User: The target is a carboxypeptidase regulatory-like domain-containing protein from Pirellulaceae.

Target sequence: MTGVVTKDGEPLGSVMVFFMPDPEKGNDGSMSRATTDSEGRYSLVFTGDGSTPGAVVGWHCVTVEDIASENFRGAGRPPEPRVGGVYMDPSHTPLKVEVVDGEQTIDLEVVGK

Starting nanobody, numbered sequentially along the chain: EVQLVESGGGLVQPGGSLRLSCAASGFTFSRAIMAWFRQAPGKEREFVAESYGSLLKTYGASVVGRFTMSRDDSKNTVYLQMNSLRAEDTAVYYCAALDVLLGRLAFSYWGQGTLVTVSS

All structures and changes in binding here are computed, not measured.

The first round makes Y52Q, V100I and R104K in the binder. Y52 packs against target F18 and hydrogen-bonds to E65, while V100 touches target M16 and R104 grazes it. What happens?

Reply: Computed binding goes down, and no reliable pose emerges. Losing the aromatic ring beside target F18 may matter, though the three mutations cannot be separated. The starting design remains the template.

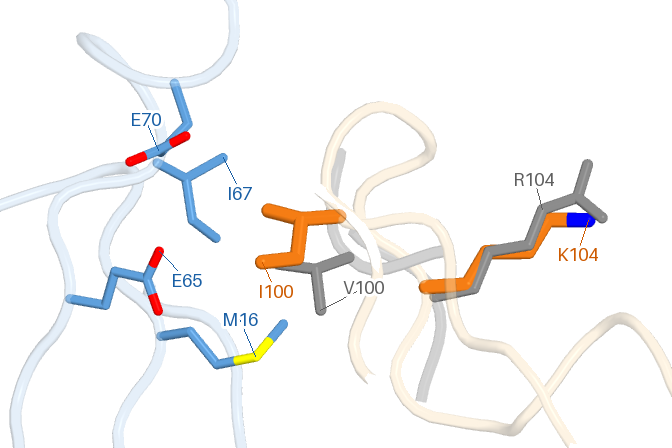
V100I and R104K near target M16, E65 and E70, with old side chains gray, new ones orange and target residues blue. In every panel, a dashed line is a polar contact in that particular model; the text goes by what most predictions agree on, which may be fewer bonds.

User: What about Y52S, L55Q and R104S? The newly varied position, L55 in CDR2, rests against target D89 and P90.

Reply: Predicted binding is weaker, with the binder's placement uncertain. Serine probably cannot span the tyrosine's contacts, and glutamine offers target P90 a less hydrophobic partner. The template stays.

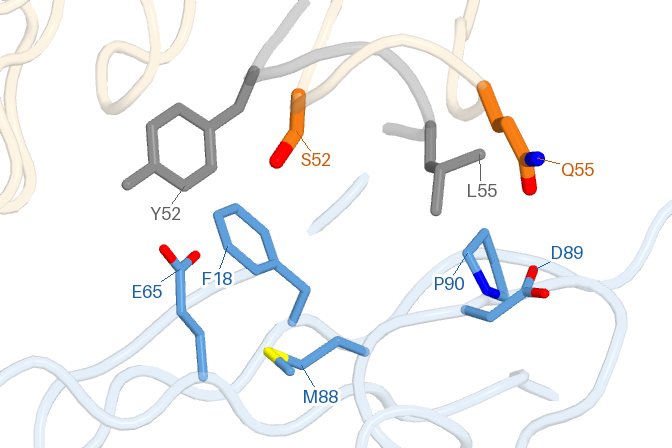
Y52S and L55Q with target F18, E65, D89 and P90.

User: Suppose Y52W keeps an aromatic ring by target F18, alongside T58V. Binder T58 lies against target M20 and M31.

Reply: That is a predicted loss, without a dependable pose, so neither is kept. Both mutations remove a hydroxyl, and tryptophan may be unable to reproduce the tyrosine's bond to target E65.

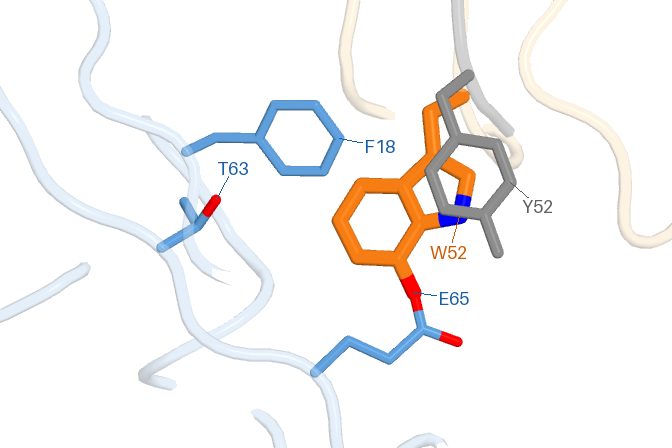
Y52W with target F18, T63 and E65.

User: Next come T58N, L98G and L101E. In CDR3, L98 brushes target R33 and L101 leans on target E70.

Reply: Computed binding falls and the complex is poorly defined. A glutamate beside target E70 could be repelled, while glycine could loosen the loop. The template is unchanged.

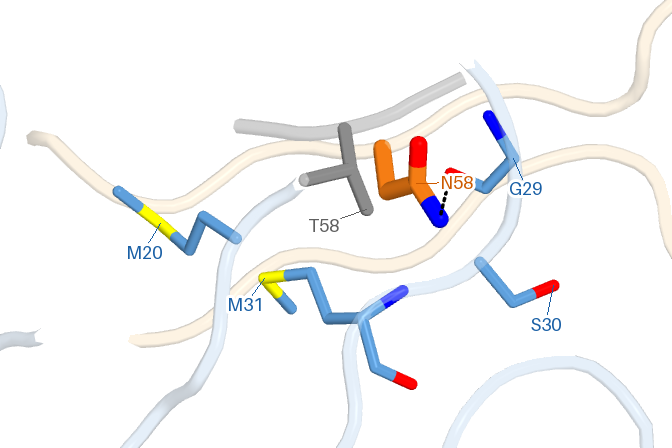
T58N with target M20, G29, S30 and M31.

User: And Y59I with L105V? Y59 skims target G29 and S30. L105 contacts target R33, A34 and V45, and its backbone hydrogen-bonds to that arginine.

Reply: Predicted binding is about the same, and the template stays. Binder I59 has no consistent contact, and V105 keeps only the backbone bond. Binder E50 also loses its salt bridge to target R33, suggesting that neither this bridge nor the leucine's packing is essential.

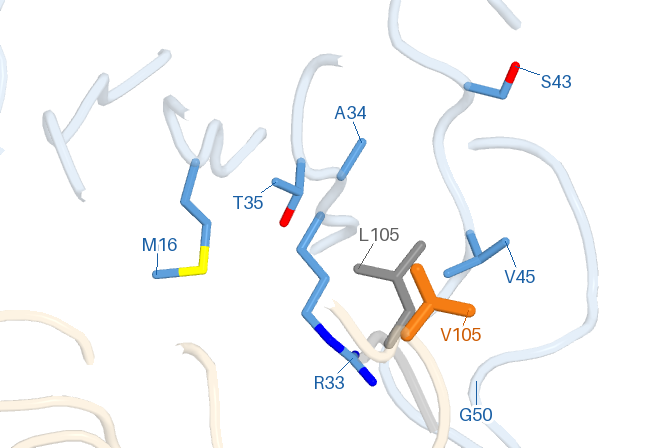
L105V with target R33, A34 and V45.

User: How does L105I, at that same spot by target R33, fare with Y52W, beside target F18 and E65?

Reply: It gives a predicted loss and no trustworthy pose, so the pair is dropped. Y52W is the likelier suspect, since every variant replacing that tyrosine has fared poorly, whereas position 105 has tolerated valine.

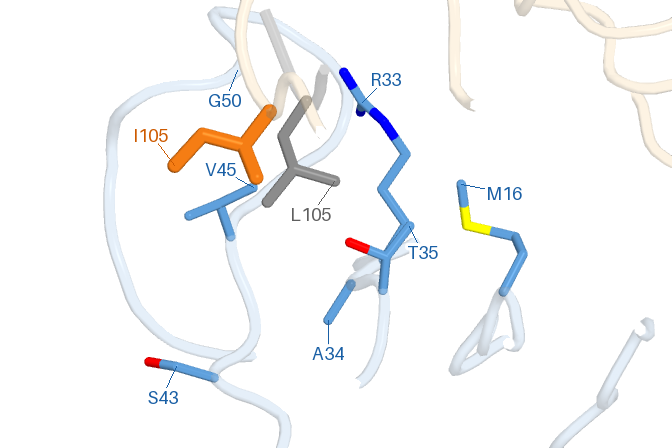
L105I with target R33, A34 and V45.

User: Now E50L and F107L. Besides its salt bridge, binder E50 touches target M31 and T47 and hydrogen-bonds to the threonine. F107 also contacts target T47.

Reply: Computed binding drops, leaving the pose unresolved and the template as it was. Leucine cannot make the glutamate's polar bonds, a plausible cause, although F107L may contribute.

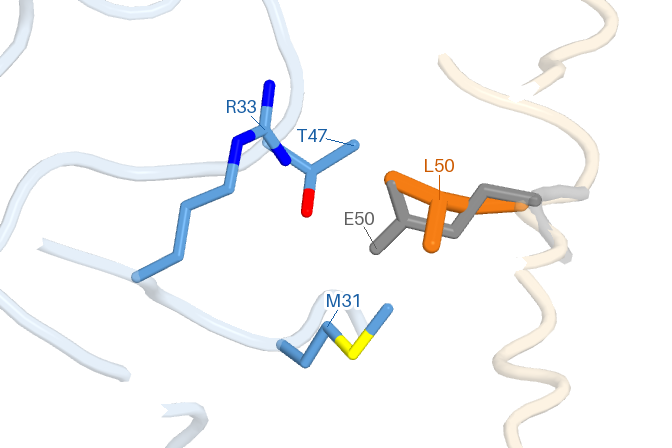
E50L, laid onto the earlier design's pose, with target M31, R33 and T47.

User: What of Y52E with G103H? The tyrosine bonds to target E65, and G103 only just reaches target T35.

Reply: Predicted binding is weaker, with no convincing placement. Y52E removes the ring and would put like charges together, which probably suits this patch poorly. Neither mutation carries forward.

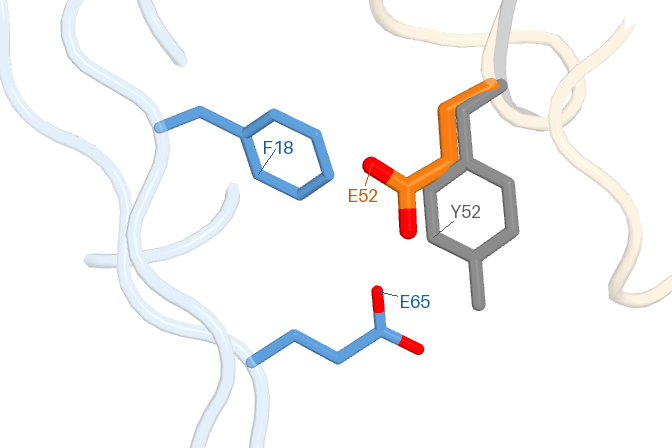
Y52E, laid onto the earlier design's pose, with target F18 and E65.

User: Take T58Y, by target M20 and M31, plus A106H. Binder A106 makes glancing contact with target D49 and G50.

Reply: The result is a predicted loss with an uncertain pose, so the template stands. Both larger side chains might crowd the interface. Size alone would not explain position 58, however, since variants with valine and asparagine also lost ground.

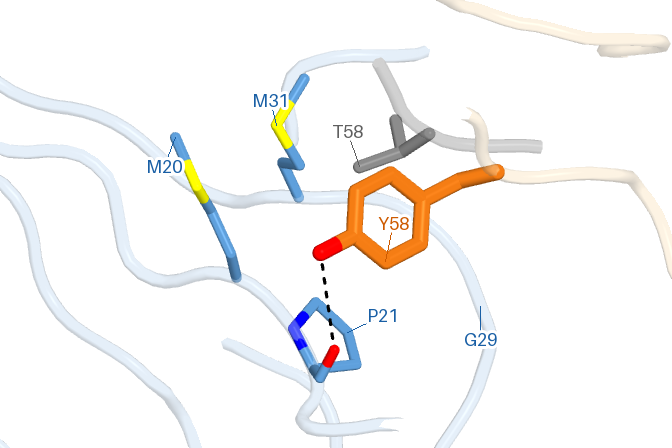
T58Y with target M20, P21, G29 and M31.

User: Then L56I and F107G? L56 nestles against target F18, M20 and P90, and F107 against target T47.

Reply: Computed binding hardly changes, and the template is retained. The pose shifts: I56 keeps target F18 and M20 but trades P90 for M31, while G107 has no lasting contact. Binder E50 gains a hydrogen bond to target S30 but loses its salt bridge and its packing against target T47. Binder L105 loses its backbone bond, and binder I33 and F47 reach target T47 and G29, respectively. These new contacts may offset the losses.

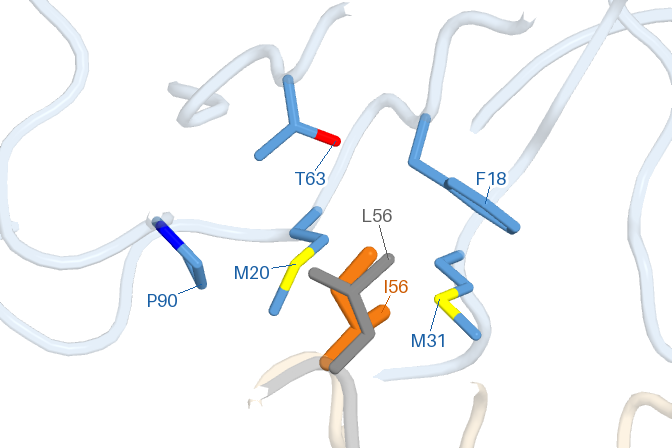
L56I with target F18, M20, M31 and P90.

User: What if L105I comes with A106G? The leucine lies along target R33, A34 and V45, and the alanine skirts target D49 and G50.

Reply: Computed binding goes up, making this the new template. I105 moves to target G50, and G106 lightly touches the target loop from T47 to G50. Binder I33 switches from target R33 to T47, and binder F47 gains target G29. Binder E50 exchanges its salt bridge for a hydrogen bond to target S30, and binder F37 leaves target G48. Glycine may let CDR3 settle differently against the loop, though neither mutation is tested alone.

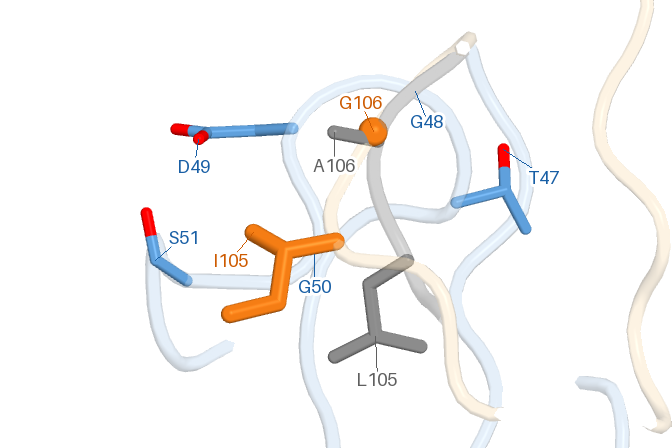
L105I and A106G with target T47 to G50, the old binder laid onto the new pose.

User: On that template, how about S51L and L56S? S51 grazes target M31, while L56 now contacts target F18, M20, M31 and P90.

Reply: There is a large predicted loss and no credible pose, so both are discarded. Serine would leave that hydrophobic patch poorly covered, unlike the tolerated isoleucine. Added bulk at binder position 51 could also hurt.

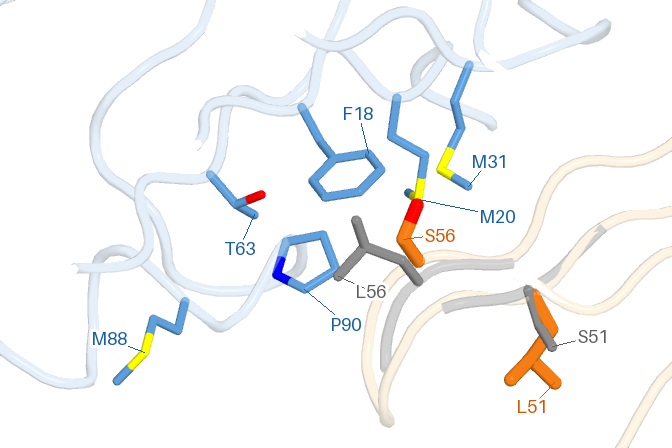
L56S and S51L, laid onto the earlier design's pose, with target F18, M20, M31 and P90.

User: Next are Y59P and G106S. Y59 now forms a backbone-to-backbone hydrogen bond with target G29, and G106 borders target T47 to G50.

Reply: Predicted binding is much weaker, and the placement is unclear. Proline lacks a backbone NH and could disrupt the pairing with target G29, while serine may crowd the other loop. The template stays.

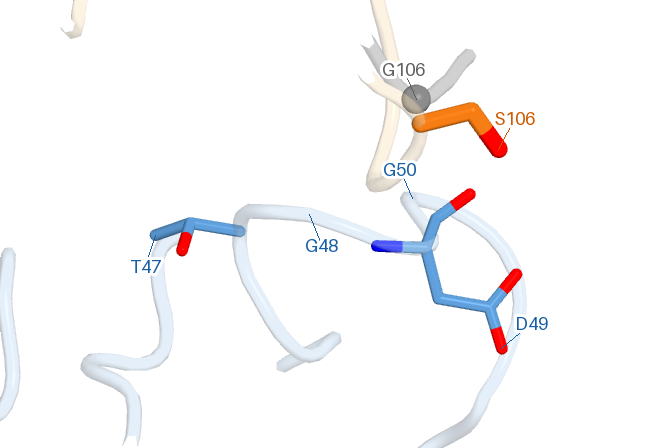
G106S, laid onto the earlier design's pose, with target T47 to G50.

User: And K57T with R104N? K57 hardly reaches target M20, and the backbone of R104 hydrogen-bonds to target R33.

Reply: This is a predicted gain, and both enter the template. T57 remains marginal, N104 packs against target V45, and binder G103 takes over the backbone bond to target R33. Binder T58 and I105 lose their packing with target G29 and G50, respectively. Removing positive charge near target R33 might help, but the earlier variant with R104S lost ground, so that remains tentative.

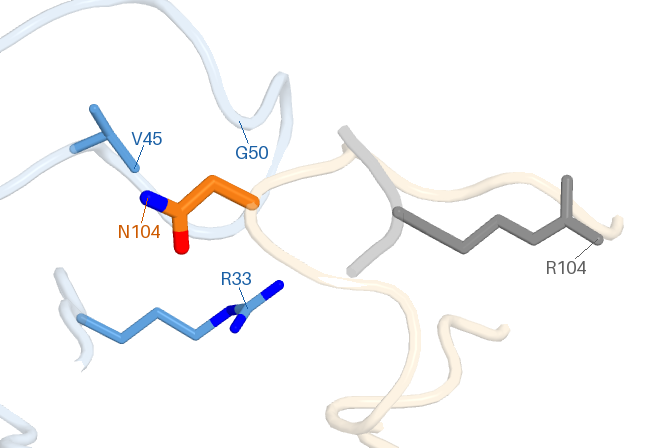
R104N with target R33, V45 and G50, the old binder laid onto the new pose.

User: Consider R31I and V100Q. In CDR1, R31 now only brushes target E70, while V100 rests on target M16.

Reply: Computed binding falls sharply, with no reliable pose, and the pair is set aside. R31I removes a positive charge near an acidic patch, and glutamine may be too long beside target M16. The modest old contacts do not fully explain so large a drop.

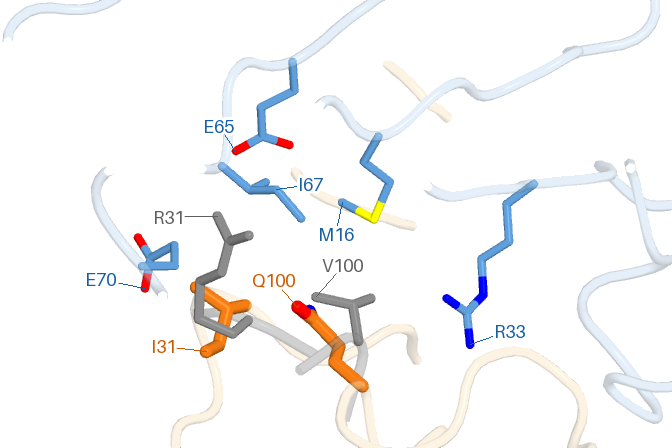
V100Q and R31I, laid onto the earlier design's pose, with target M16, R33, E65 and E70.

User: What about Y59H and L101R? Y59 pairs with the backbone of target G29, and L101 contacts target E70.

Reply: Predicted binding is essentially level, so the template stays. H59 preserves the backbone bond, which apparently does not need tyrosine. R101 scarcely touches target E70, and the opposite charges yield no salt bridge.

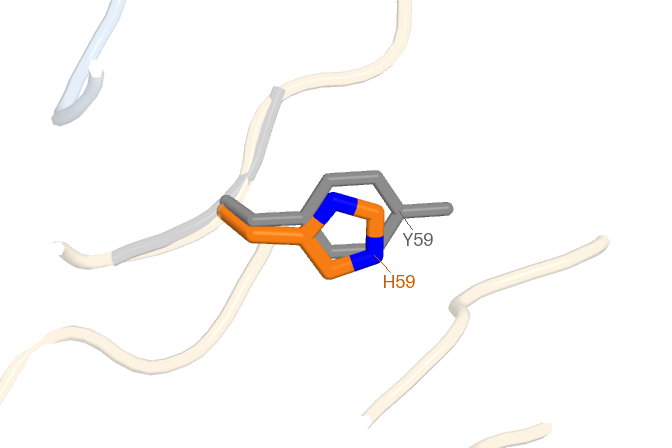
Close-up of Y59H, with no target residue near enough to be drawn.

User: How do L55F and V100S do? L55 sits on target D89 and P90, and V100 on target M16.

Reply: Computed binding holds roughly steady, and neither is adopted. Both new residues keep those contacts. The backbones of binder S100 and L102 gain hydrogen bonds to target R33, which binder I33 also touches again. The contacts do not explain why this brings no benefit.

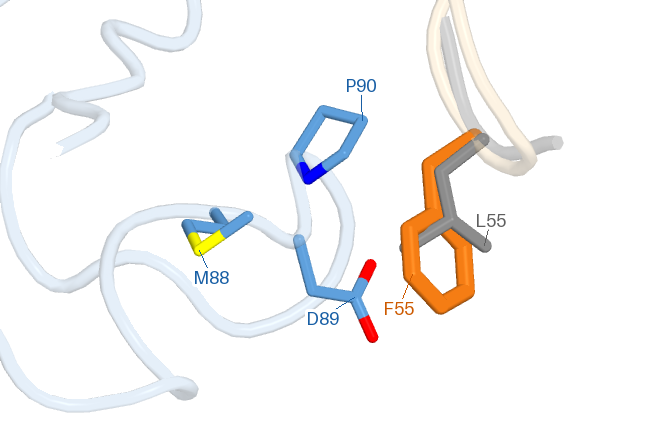
L55F with target M88, D89 and P90.

User: What happens with L98Q, N104P and I105N? L98 grazes target R33 and T47, N104 touches target V45, and the backbone of I105 bonds to target R33.

Reply: Predicted binding is stronger, and all three join the template. Q98 hydrogen-bonds to target R33 and the backbone of T47. P104 keeps target V45, while N105 just skims target D49 and G50. Binder V100 now packs against target R33 and the backbone of binder L102 bonds to it, though binder F107 loses a backbone bond to target G48. Glutamine probably suits this polar spot and proline may steady CDR3, but their contributions cannot be separated.

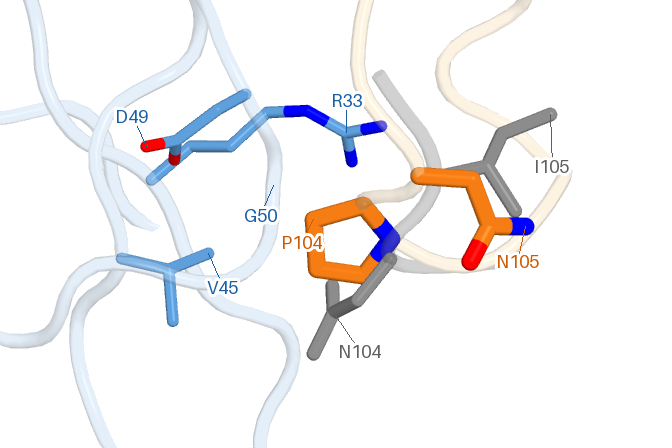
N104P and I105N with target R33, V45, D49 and G50.

User: Which design comes out best overall?

Reply: The one just formed, carrying K57T, L98Q, R104P, L105N and A106G relative to the start. Its predicted binding is far stronger, and its interface is modelled with confidence.

Final sequence: EVQLVESGGGLVQPGGSLRLSCAASGFTFSRAIMAWFRQAPGKEREFVAESYGSLLTTYGASVVGRFTMSRDDSKNTVYLQMNSLRAEDTAVYYCAAQDVLLGPNGFSYWGQGTLVTVSS

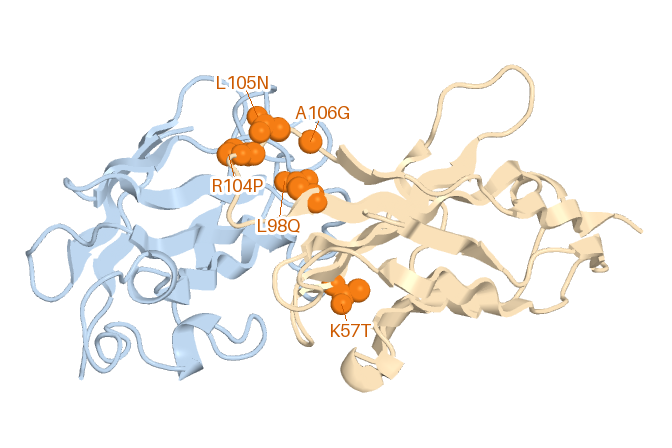
The whole final complex, with the target pale blue, the binder pale orange and side chains that differ from the start as orange spheres.

User: So what does this target want from a binder?

Reply: The predictions favor hydrophobic cover for the target's strand face, with polar bonds around it. In CDR2, that means tyrosine at 52, against target M16 and F18 and bonded to E65, and leucine or isoleucine at 56, over target F18, M20 and M31. Leucine or phenylalanine at binder 55 covers target P90. Binder E50 bonds to target S30, M31 and T47, while binder T58 and the backbone at 59 hold target G29.

In CDR3, the predictions favor glutamine at 98 and backbone bonds from 100 and 102 to engage target R33, a compact residue at 104 against target V45, and glycine at 106. In CDR1, I33 packs against target F18 and T47, and R31 forms a salt bridge with target E65.

They argue against replacing binder R31, E50, Y52 or T58, and against serine at 56, proline at 59, glutamate at 101 or larger residues at 106. Because mutations always came in groups, each of these preferences is an inference.